# Shaping a nanobody against an HPt domain-containing protein

A phenylalanine at the end of a helix, touched by two nanobody loops at once, distinguished the site on the target, an HPt domain-containing protein from Rhodospirillales.

Target sequence: MDRDVSAIEAQIQAKLRDSFLASAQERLDLSINAFEEFVAERGEDALDAVARANHDLKGMGDSFGFPSITLIAMRIEEVLKSSPAGEPGPAQGLRECFQLMNSILAEGTDPGVEATAQQLG

Starting nanobody: QVQLQESGGGLVQPGGSLRLSCAASGFTVSSYAMGWFRQAPGKEREFVAASMWRFGITNYADSVKGRFTISTDNAKNTVYLQMNSLNSGDTAVYYCAAQAFLPLGGRVPPSDFYWGQGTQVTVSS

Predicted complex (target, then binder):
């Protein structure tokens, strides 16, 4: 029985999952930092950075078995498109989305779209 | 039929650079998890780098981080491994590998996993 080949073949999938979690965290950190920069300075470039990072997260979530990340990213996109993101209400909503996404990535497991939708309100 | 053909190996001096190529047929490299492994004489085959190009996801072994870069040319259906700052510990046969990518959380049937023939890299002092 060739145990070396089976163990090696499992490594690609496992390494890519670890890389997904790390890459998603980097994009979330970029979003949080760019959003707080926008709140402080109101630069359009900062909001564009949030939108770009969020677009990636939306596409990645479903593909890597984290549909809750995609769901949160869709809510972020909705707020960015329909609200003045710097106003206290929309800004708090975005921060809550970032916090929920951060907790999911830190746990490394998806809580399910129904539970996530309840938390998003 | 899936095939992977490595090329670009050779003899190089310490501190030098080399670019390995992995030409693929039978599938689209952007849709597969692509990887590079290596095997030095008397050692087990070990992970070097992996990529899922569609989402820009990469991973590197600690021993090669900052020195090696995996990349993809979709027009040529080819995956590359750019190797910089080579040292004697990098001497090995390098293998390209491909695995059908399956989402985490779904049922995982036995995945198709494919190996190339290997290309020799020798770093001589």
């Amino acid at each position: 029985m060739d145990r070396d080949v089976s163990a090696i073949e499992a490594q690609i999938q496992a390494k890519l999952r670890d890389s997904f979690l790390a890459s998603a965290q980097e994009r979330l950190d970029l979003s949080i930092n760019a959003f707080e920069e926008f709140v402080a300075e109101r630069g359009e470039d900062a909001l564009d950075a949030v939108a770009r990072a969020n677009h990636d997260l939306k596409g990645m979530g479903d593909s890597f078995g984290f549909p809750s990340i995609t769901l949160i990213a869709m809510r972020i996109e909705e707020v960015l498109k329909s609200s003045p993101a710097g106003e206290p209400g929309p800004a708090q909503g975005l921060r809550e989305c970032f916090q929920l996404m951060n907790s999911i990535l830190a746990e490394g497991t998806d809580p399910g779209v129904e539970a996530t939708a309840q938390q998003l309100g | 039929q899936v095939q992977l053909q490595e090329s670009g190996g050779g003899l190089v001096q310490p501190g030098g650079s080399l670019r390995l190529s992995c030409a693929a047929s039978g599938f689209t490299v952007s849709s597969y998890a692509m990887g590079w492994f290596r095997q030095a004489p008397g050692k087990e085959r070990e992970f070097v780098a992996a990529s899922m190009w569609r989402f820009g996801i990469t991973n590197y072994a600690d021993s090669v981080k900052g020195r090696f870069t995996i990349s993809t040319d979709n027009a040529k259906n080819t995956v590359y491994l750019q190797m910089n700052s080579l040292n004697s510990g990098d001497t090995a046969v390098y293998y390209c590998a491909a695995q059908a990518f399956l989402p985490l959380g779904g049922r995982v049937p036995p995945s198709d996993f494919y190996w190339g023939q290997g290309t020799q890299v020798t770093v001589s002092s």

That residue, target F64, met CDR2 and CDR3, while the binder's framework rested on target I8, I12 and K15. Numbering is sequential along each chain and follows no antibody scheme. All structures and binding changes were computational predictions, not experimental observations. Each mutant was built from, and compared with, the best design so far, called the working design.

## 1. F55W

F55 in CDR2 lay against target G59, M60, S63 and F64. Tryptophan was superior by the score and entered the working design. It kept those contacts and reached target D56, suggesting that the larger ring covered more of the helix surface.

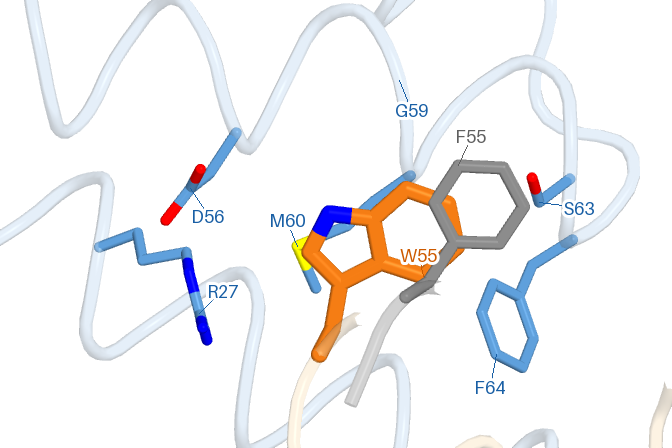
F55W near target D56, M60 and F64, with the old side chain gray, the new one orange and target residues blue. These views use one predicted model apiece and draw its polar contacts as dashes; the discussion ignores those that don't recur across predictions.

## 2. P103S/D112P

In CDR3, P103 grazed target D62, and D112 had no stable partner. The calculation favored the pair, and both were kept. S103 hydrogen-bonded to target Q13 through backbone and side chain, while P112 made no steady contact. The bonds may explain the gain, although neither mutation was tested alone.

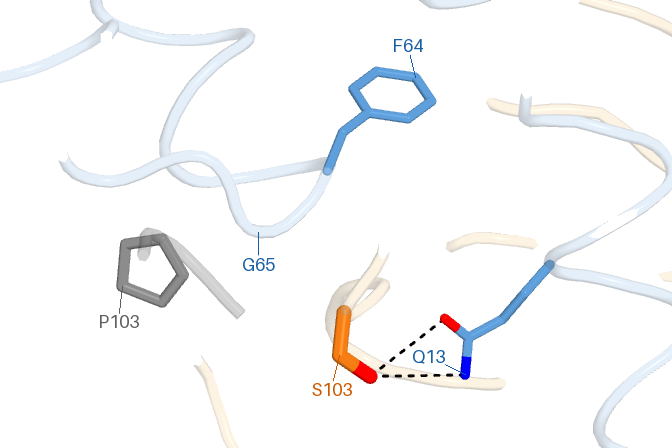
P103S near target Q13, F64 and G65, with the old binder laid onto the new pose.

## 3. R54K/Q99L/L102K

Binder R54 made no lasting contact, and Q99 only brushed target I12 and Q13. L102 lay against target Q13, L16 and F64, with backbone bonds to S63 and G65. The mutant was inferior by the score. L99 reached target L16, but K102 traded the leucine's contacts for a bond to the target D62 backbone, probably a poor exchange here.

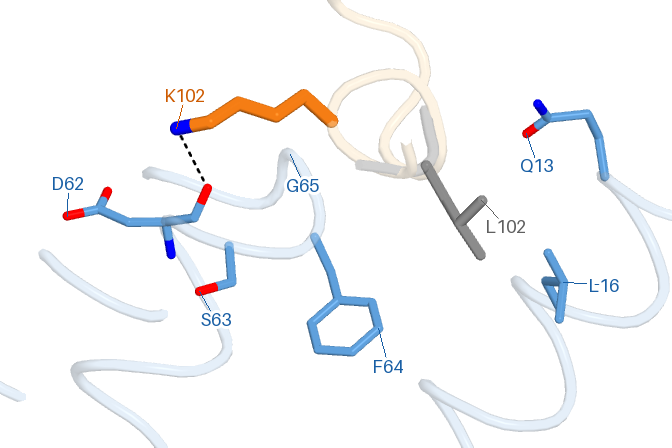
L102K among target Q13, L16, D62 and F64.

## 4. F101M/L102K

Binder F101 rested on target S63, while L102 bridged target L16 and F64. Replacing both was disfavored by the calculation. M101 met target F64, but K102 merely skimmed the surface, so lost packing and backbone bonds at position 102 were a plausible cause.

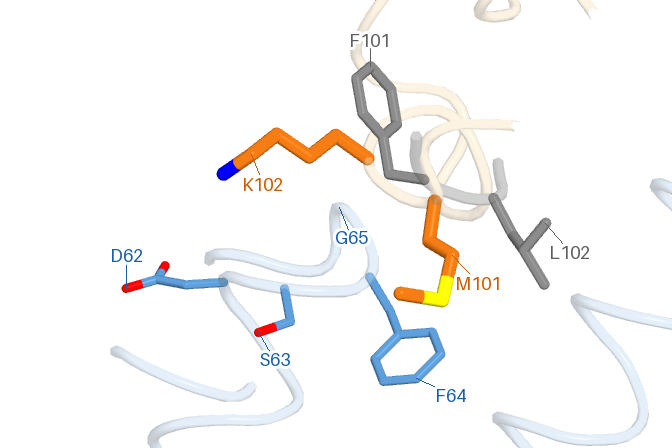
F101M and L102K near target D62 to G65, with the old binder laid onto the new pose.

## 5. L102Y

L102, with its backbone bonds to target S63 and G65, was next changed alone. Tyrosine proved far inferior by the score. Of the leucine's contacts, only the G65 bond survived, implying that the ring fitted poorly between target Q13, L16 and F64.

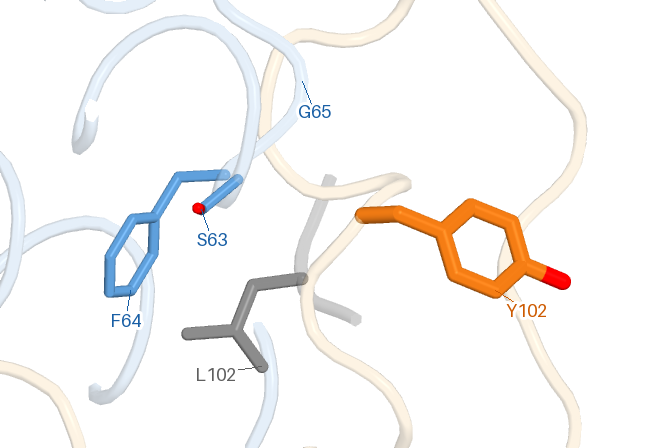
L102Y near target S63, F64 and G65, with the old binder laid onto the new pose.

## 6. S31D/L104F

S31 in CDR1 had no steady partner, whereas L104 in CDR3 sat among target Q13, R17, F20, F64 and F66. The calculation strongly disfavored this mutant. F104 kept those contacts and added target L16, and D31 remained unengaged. Binder W55 and N59 lost hydrogen bonds, but the contacts at the mutated positions did not explain so large a drop.

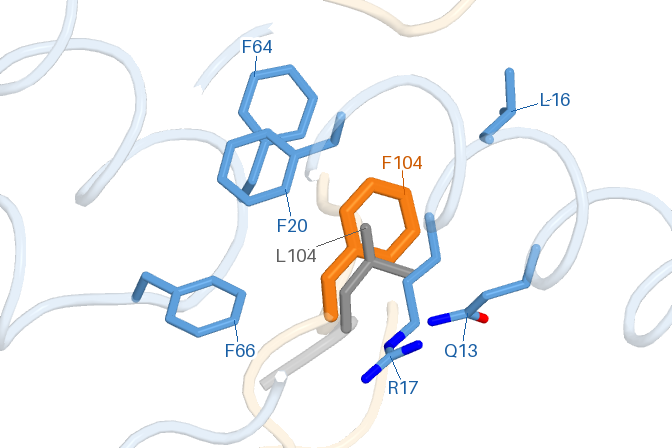
L104F among target L16, R17, F20 and F64.

## 7. Q99L/L102K/L104F

These CDR3 mutations replaced the lightly engaged Q99 and both leucines touching target Q13 and F64. The combination was superior by the score and became the working design. L99 lay against target Q13 and L16, K102 bonded to the target D62 backbone, and F104 contacted target L16, R17, F20 and F64.

Each mutation had appeared in a disfavored mutant, so they may have depended on one another, perhaps by jointly rebuilding the nonpolar cover over target L16. The earlier mutants also carried other mutations, however, which left this reading uncertain.

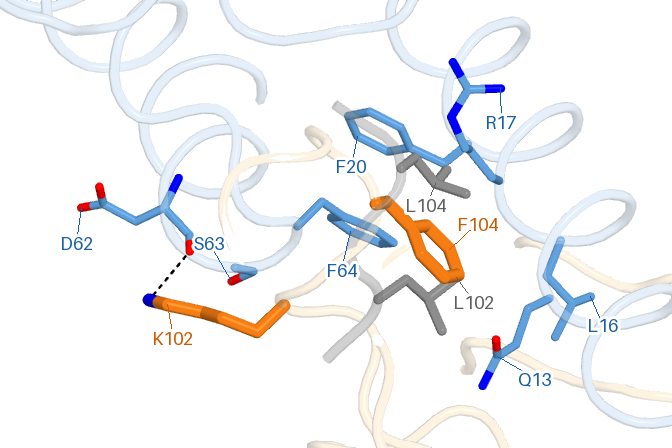
L104F and L102K near target L16, R17, F20, D62 and F64.

## 8. I57R

I57 in CDR2 touched target S23. Arginine was disfavored by the calculation. It formed a salt bridge with target E26, but hydrogen bonds from binder N59 to target S19 and from binder S111 to target Q13 disappeared. The ion pair apparently did not repay those losses.

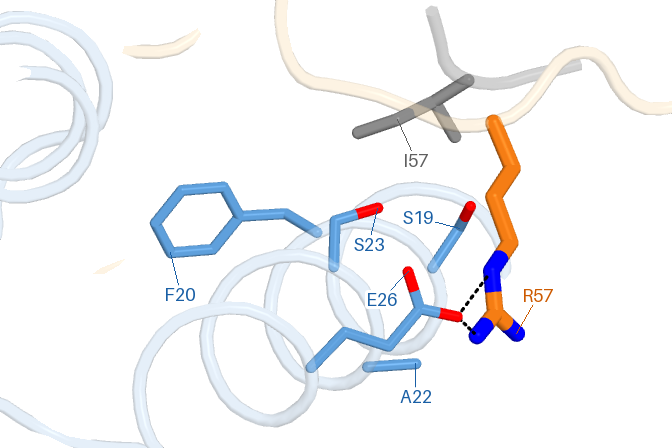
I57R beside target S19, S23 and E26.

## 9. F101Y

Binder F101 now covered target S63 and F64. The score was essentially unchanged by tyrosine, and phenylalanine stayed. Y101 had the same partners, suggesting that the hydroxyl added little.

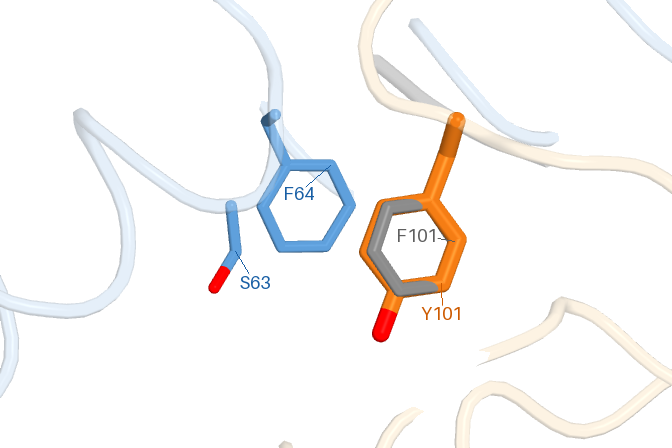
F101Y beside target S63 and F64.

## 10. N59D/R107L/F113R

Binder N59 touched target K15 and L16 and bonded to S19. R107 held the target D110 backbone, and F113 lay across target E9, I12 and Q13. By the score, this mutant was far inferior. D59 and R113 formed salt bridges with target K15 and E9, respectively, but gave up packing, while L107 touched target P67 and D110 without a hydrogen bond. Charge pairing probably compensated poorly, since charged groups must shed water to meet.

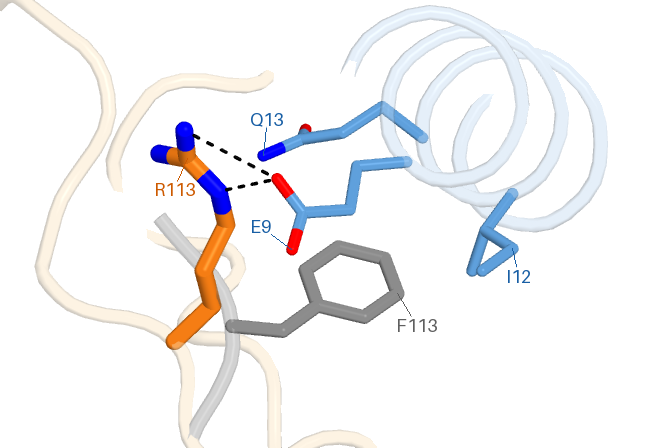
F113R beside target E9, I12 and Q13.

## 11. W55F/F104L

Two binder residues reverted to their starting identities: W55, on the target helix from G59 to F64, and F104, among target L16, R17, F20 and F64. The reversion was strongly disfavored by the calculation. F55 kept the same partners, but L104 lost target F20 and the backbone bonds to R17 and F64. Larger rings seemed to suit these sites, although their contributions were not separated.

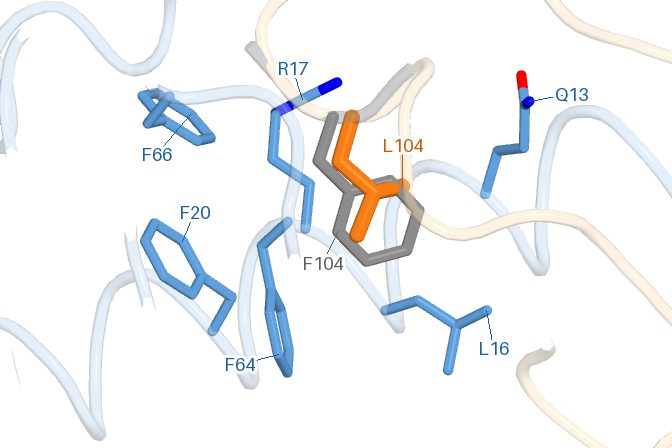
F104L among target L16, R17, F20 and F64.

## 12. I57L

Binder I57, next to target S23, was exchanged for its isomer. The calculation had no real preference, so isoleucine remained. Leucine also touched S23, consistent with a position that accepted either aliphatic shape more readily than arginine.

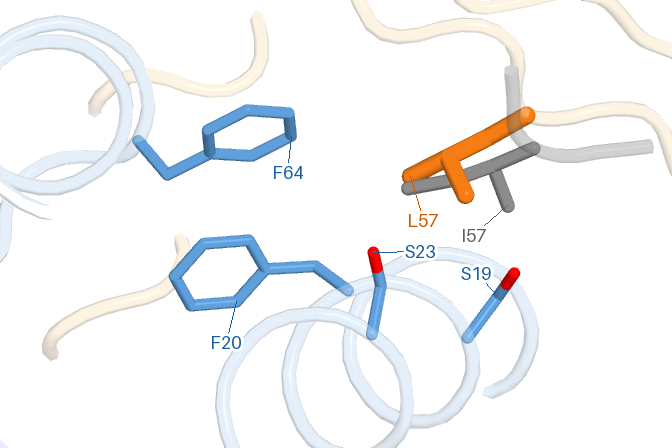
I57L near target S19, F20, S23 and F64.

## 13. W55M/F113Y

Binder W55 covered target G59, M60, S63 and F64, and binder F113 spanned target E9, I12 and Q13. The score placed this mutant far below the working design. M55 reached target F20 but left G59 and S63, while Y113 bonded to target Q13 but left I12. Losing nonpolar coverage on both patches was the likely cost.

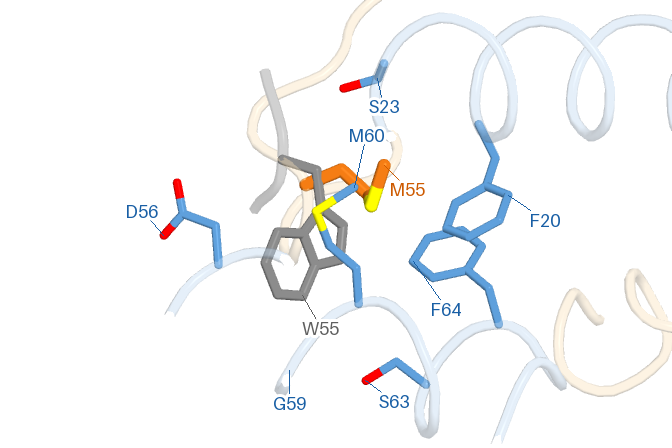
W55M near target F20, G59, M60, S63 and F64.

## 14. K102R/S103M/P112F

In CDR3, K102 bonded to the target D62 backbone, while S103 and P112 grazed target F64 and E9, respectively. The calculation heavily disfavored the mutant. The nanobody shifted on the target, R102 lost the bond, M103 met target G65 and P67, and F112 found no stable partner. The added bulk may have displaced the loop.

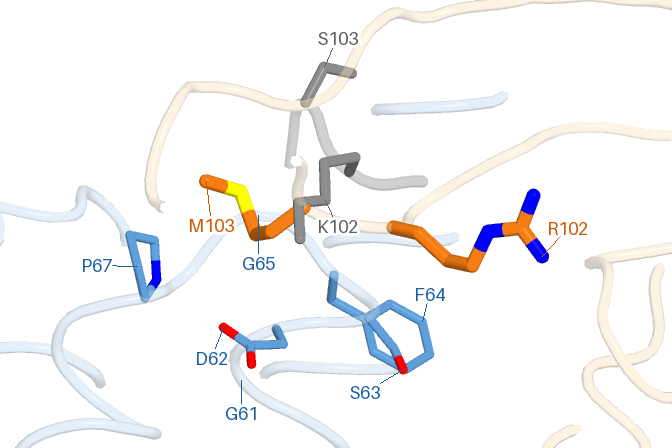
K102R and S103M near target D62, S63, G65 and P67.

## 15. N59Q/S103L/F113W

Three binder residues were enlarged: N59 on target K15, L16 and S19, S103 near target F64, and F113 on target E9, I12 and Q13. The result was markedly inferior by the score. Q59 lost target L16, W113 lost the backbone bond to target E9, and L103 gained nothing. The smaller residues presumably fitted better, though no single mutation could be blamed.

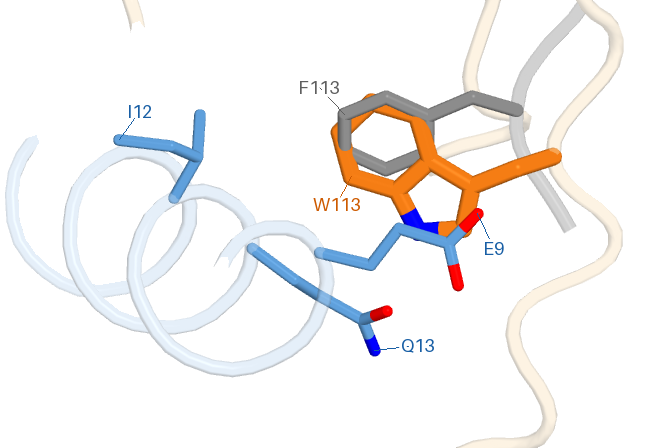
F113W beside target E9, I12 and Q13.

## 16. L99A

Binder L99 rested against target Q13 and L16. Alanine was about equal by the score, and leucine was retained. A99 made no steady contact, so the leucine's packing appeared dispensable in this setting.

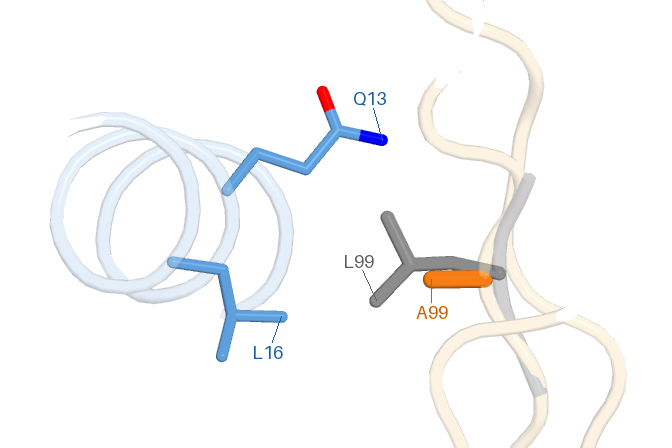
L99A beside target Q13 and L16.

## The final design and the target's preferences

The best design overall was mutant 7, carrying F55W/Q99L/L102K/P103S/L104F/D112P. It was far superior to the start by the score, and its interface was predicted with confidence.

Final nanobody: QVQLQESGGGLVQPGGSLRLSCAASGFTVSSYAMGWFRQAPGKEREFVAASMWRWGITNYADSVKGRFTISTDNAKNTVYLQMNSLNSGDTAVYYCAALAFKSFGGRVPPSPFYWGQGTQVTVSS

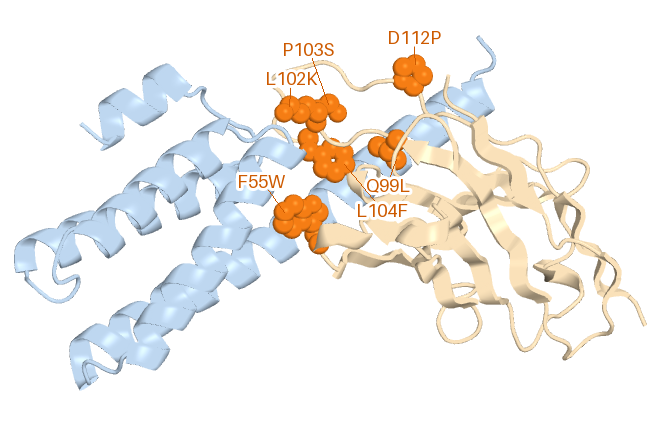
The final complex, with the target pale blue, the binder pale orange and side chains that differ from the start as orange spheres.

The predictions favored a binder that covered the target's nonpolar surface with aromatic rings: tryptophan at 55 over target G59 to F64, phenylalanine at 104 against target L16, F20 and F64, and phenylalanine at 113 on target I12, which framework F37 and F47 also covered. Only W55 was tested alone, and F104 was favored only when introduced with L99 and K102. Hydrogen bonds supported this packing, notably from binder N59 to target S19, K102 to target D62, R107 to target D110, and the CDR3 backbone to target R17 and F64.

The calculation tolerated isoleucine or leucine at binder position 57, leucine or alanine at 99, and phenylalanine or tyrosine at 101. It disfavored tyrosine at 102, combinations that enlarged S103 along with other residues, and mutants that gained salt bridges at the expense of existing packing and hydrogen bonds.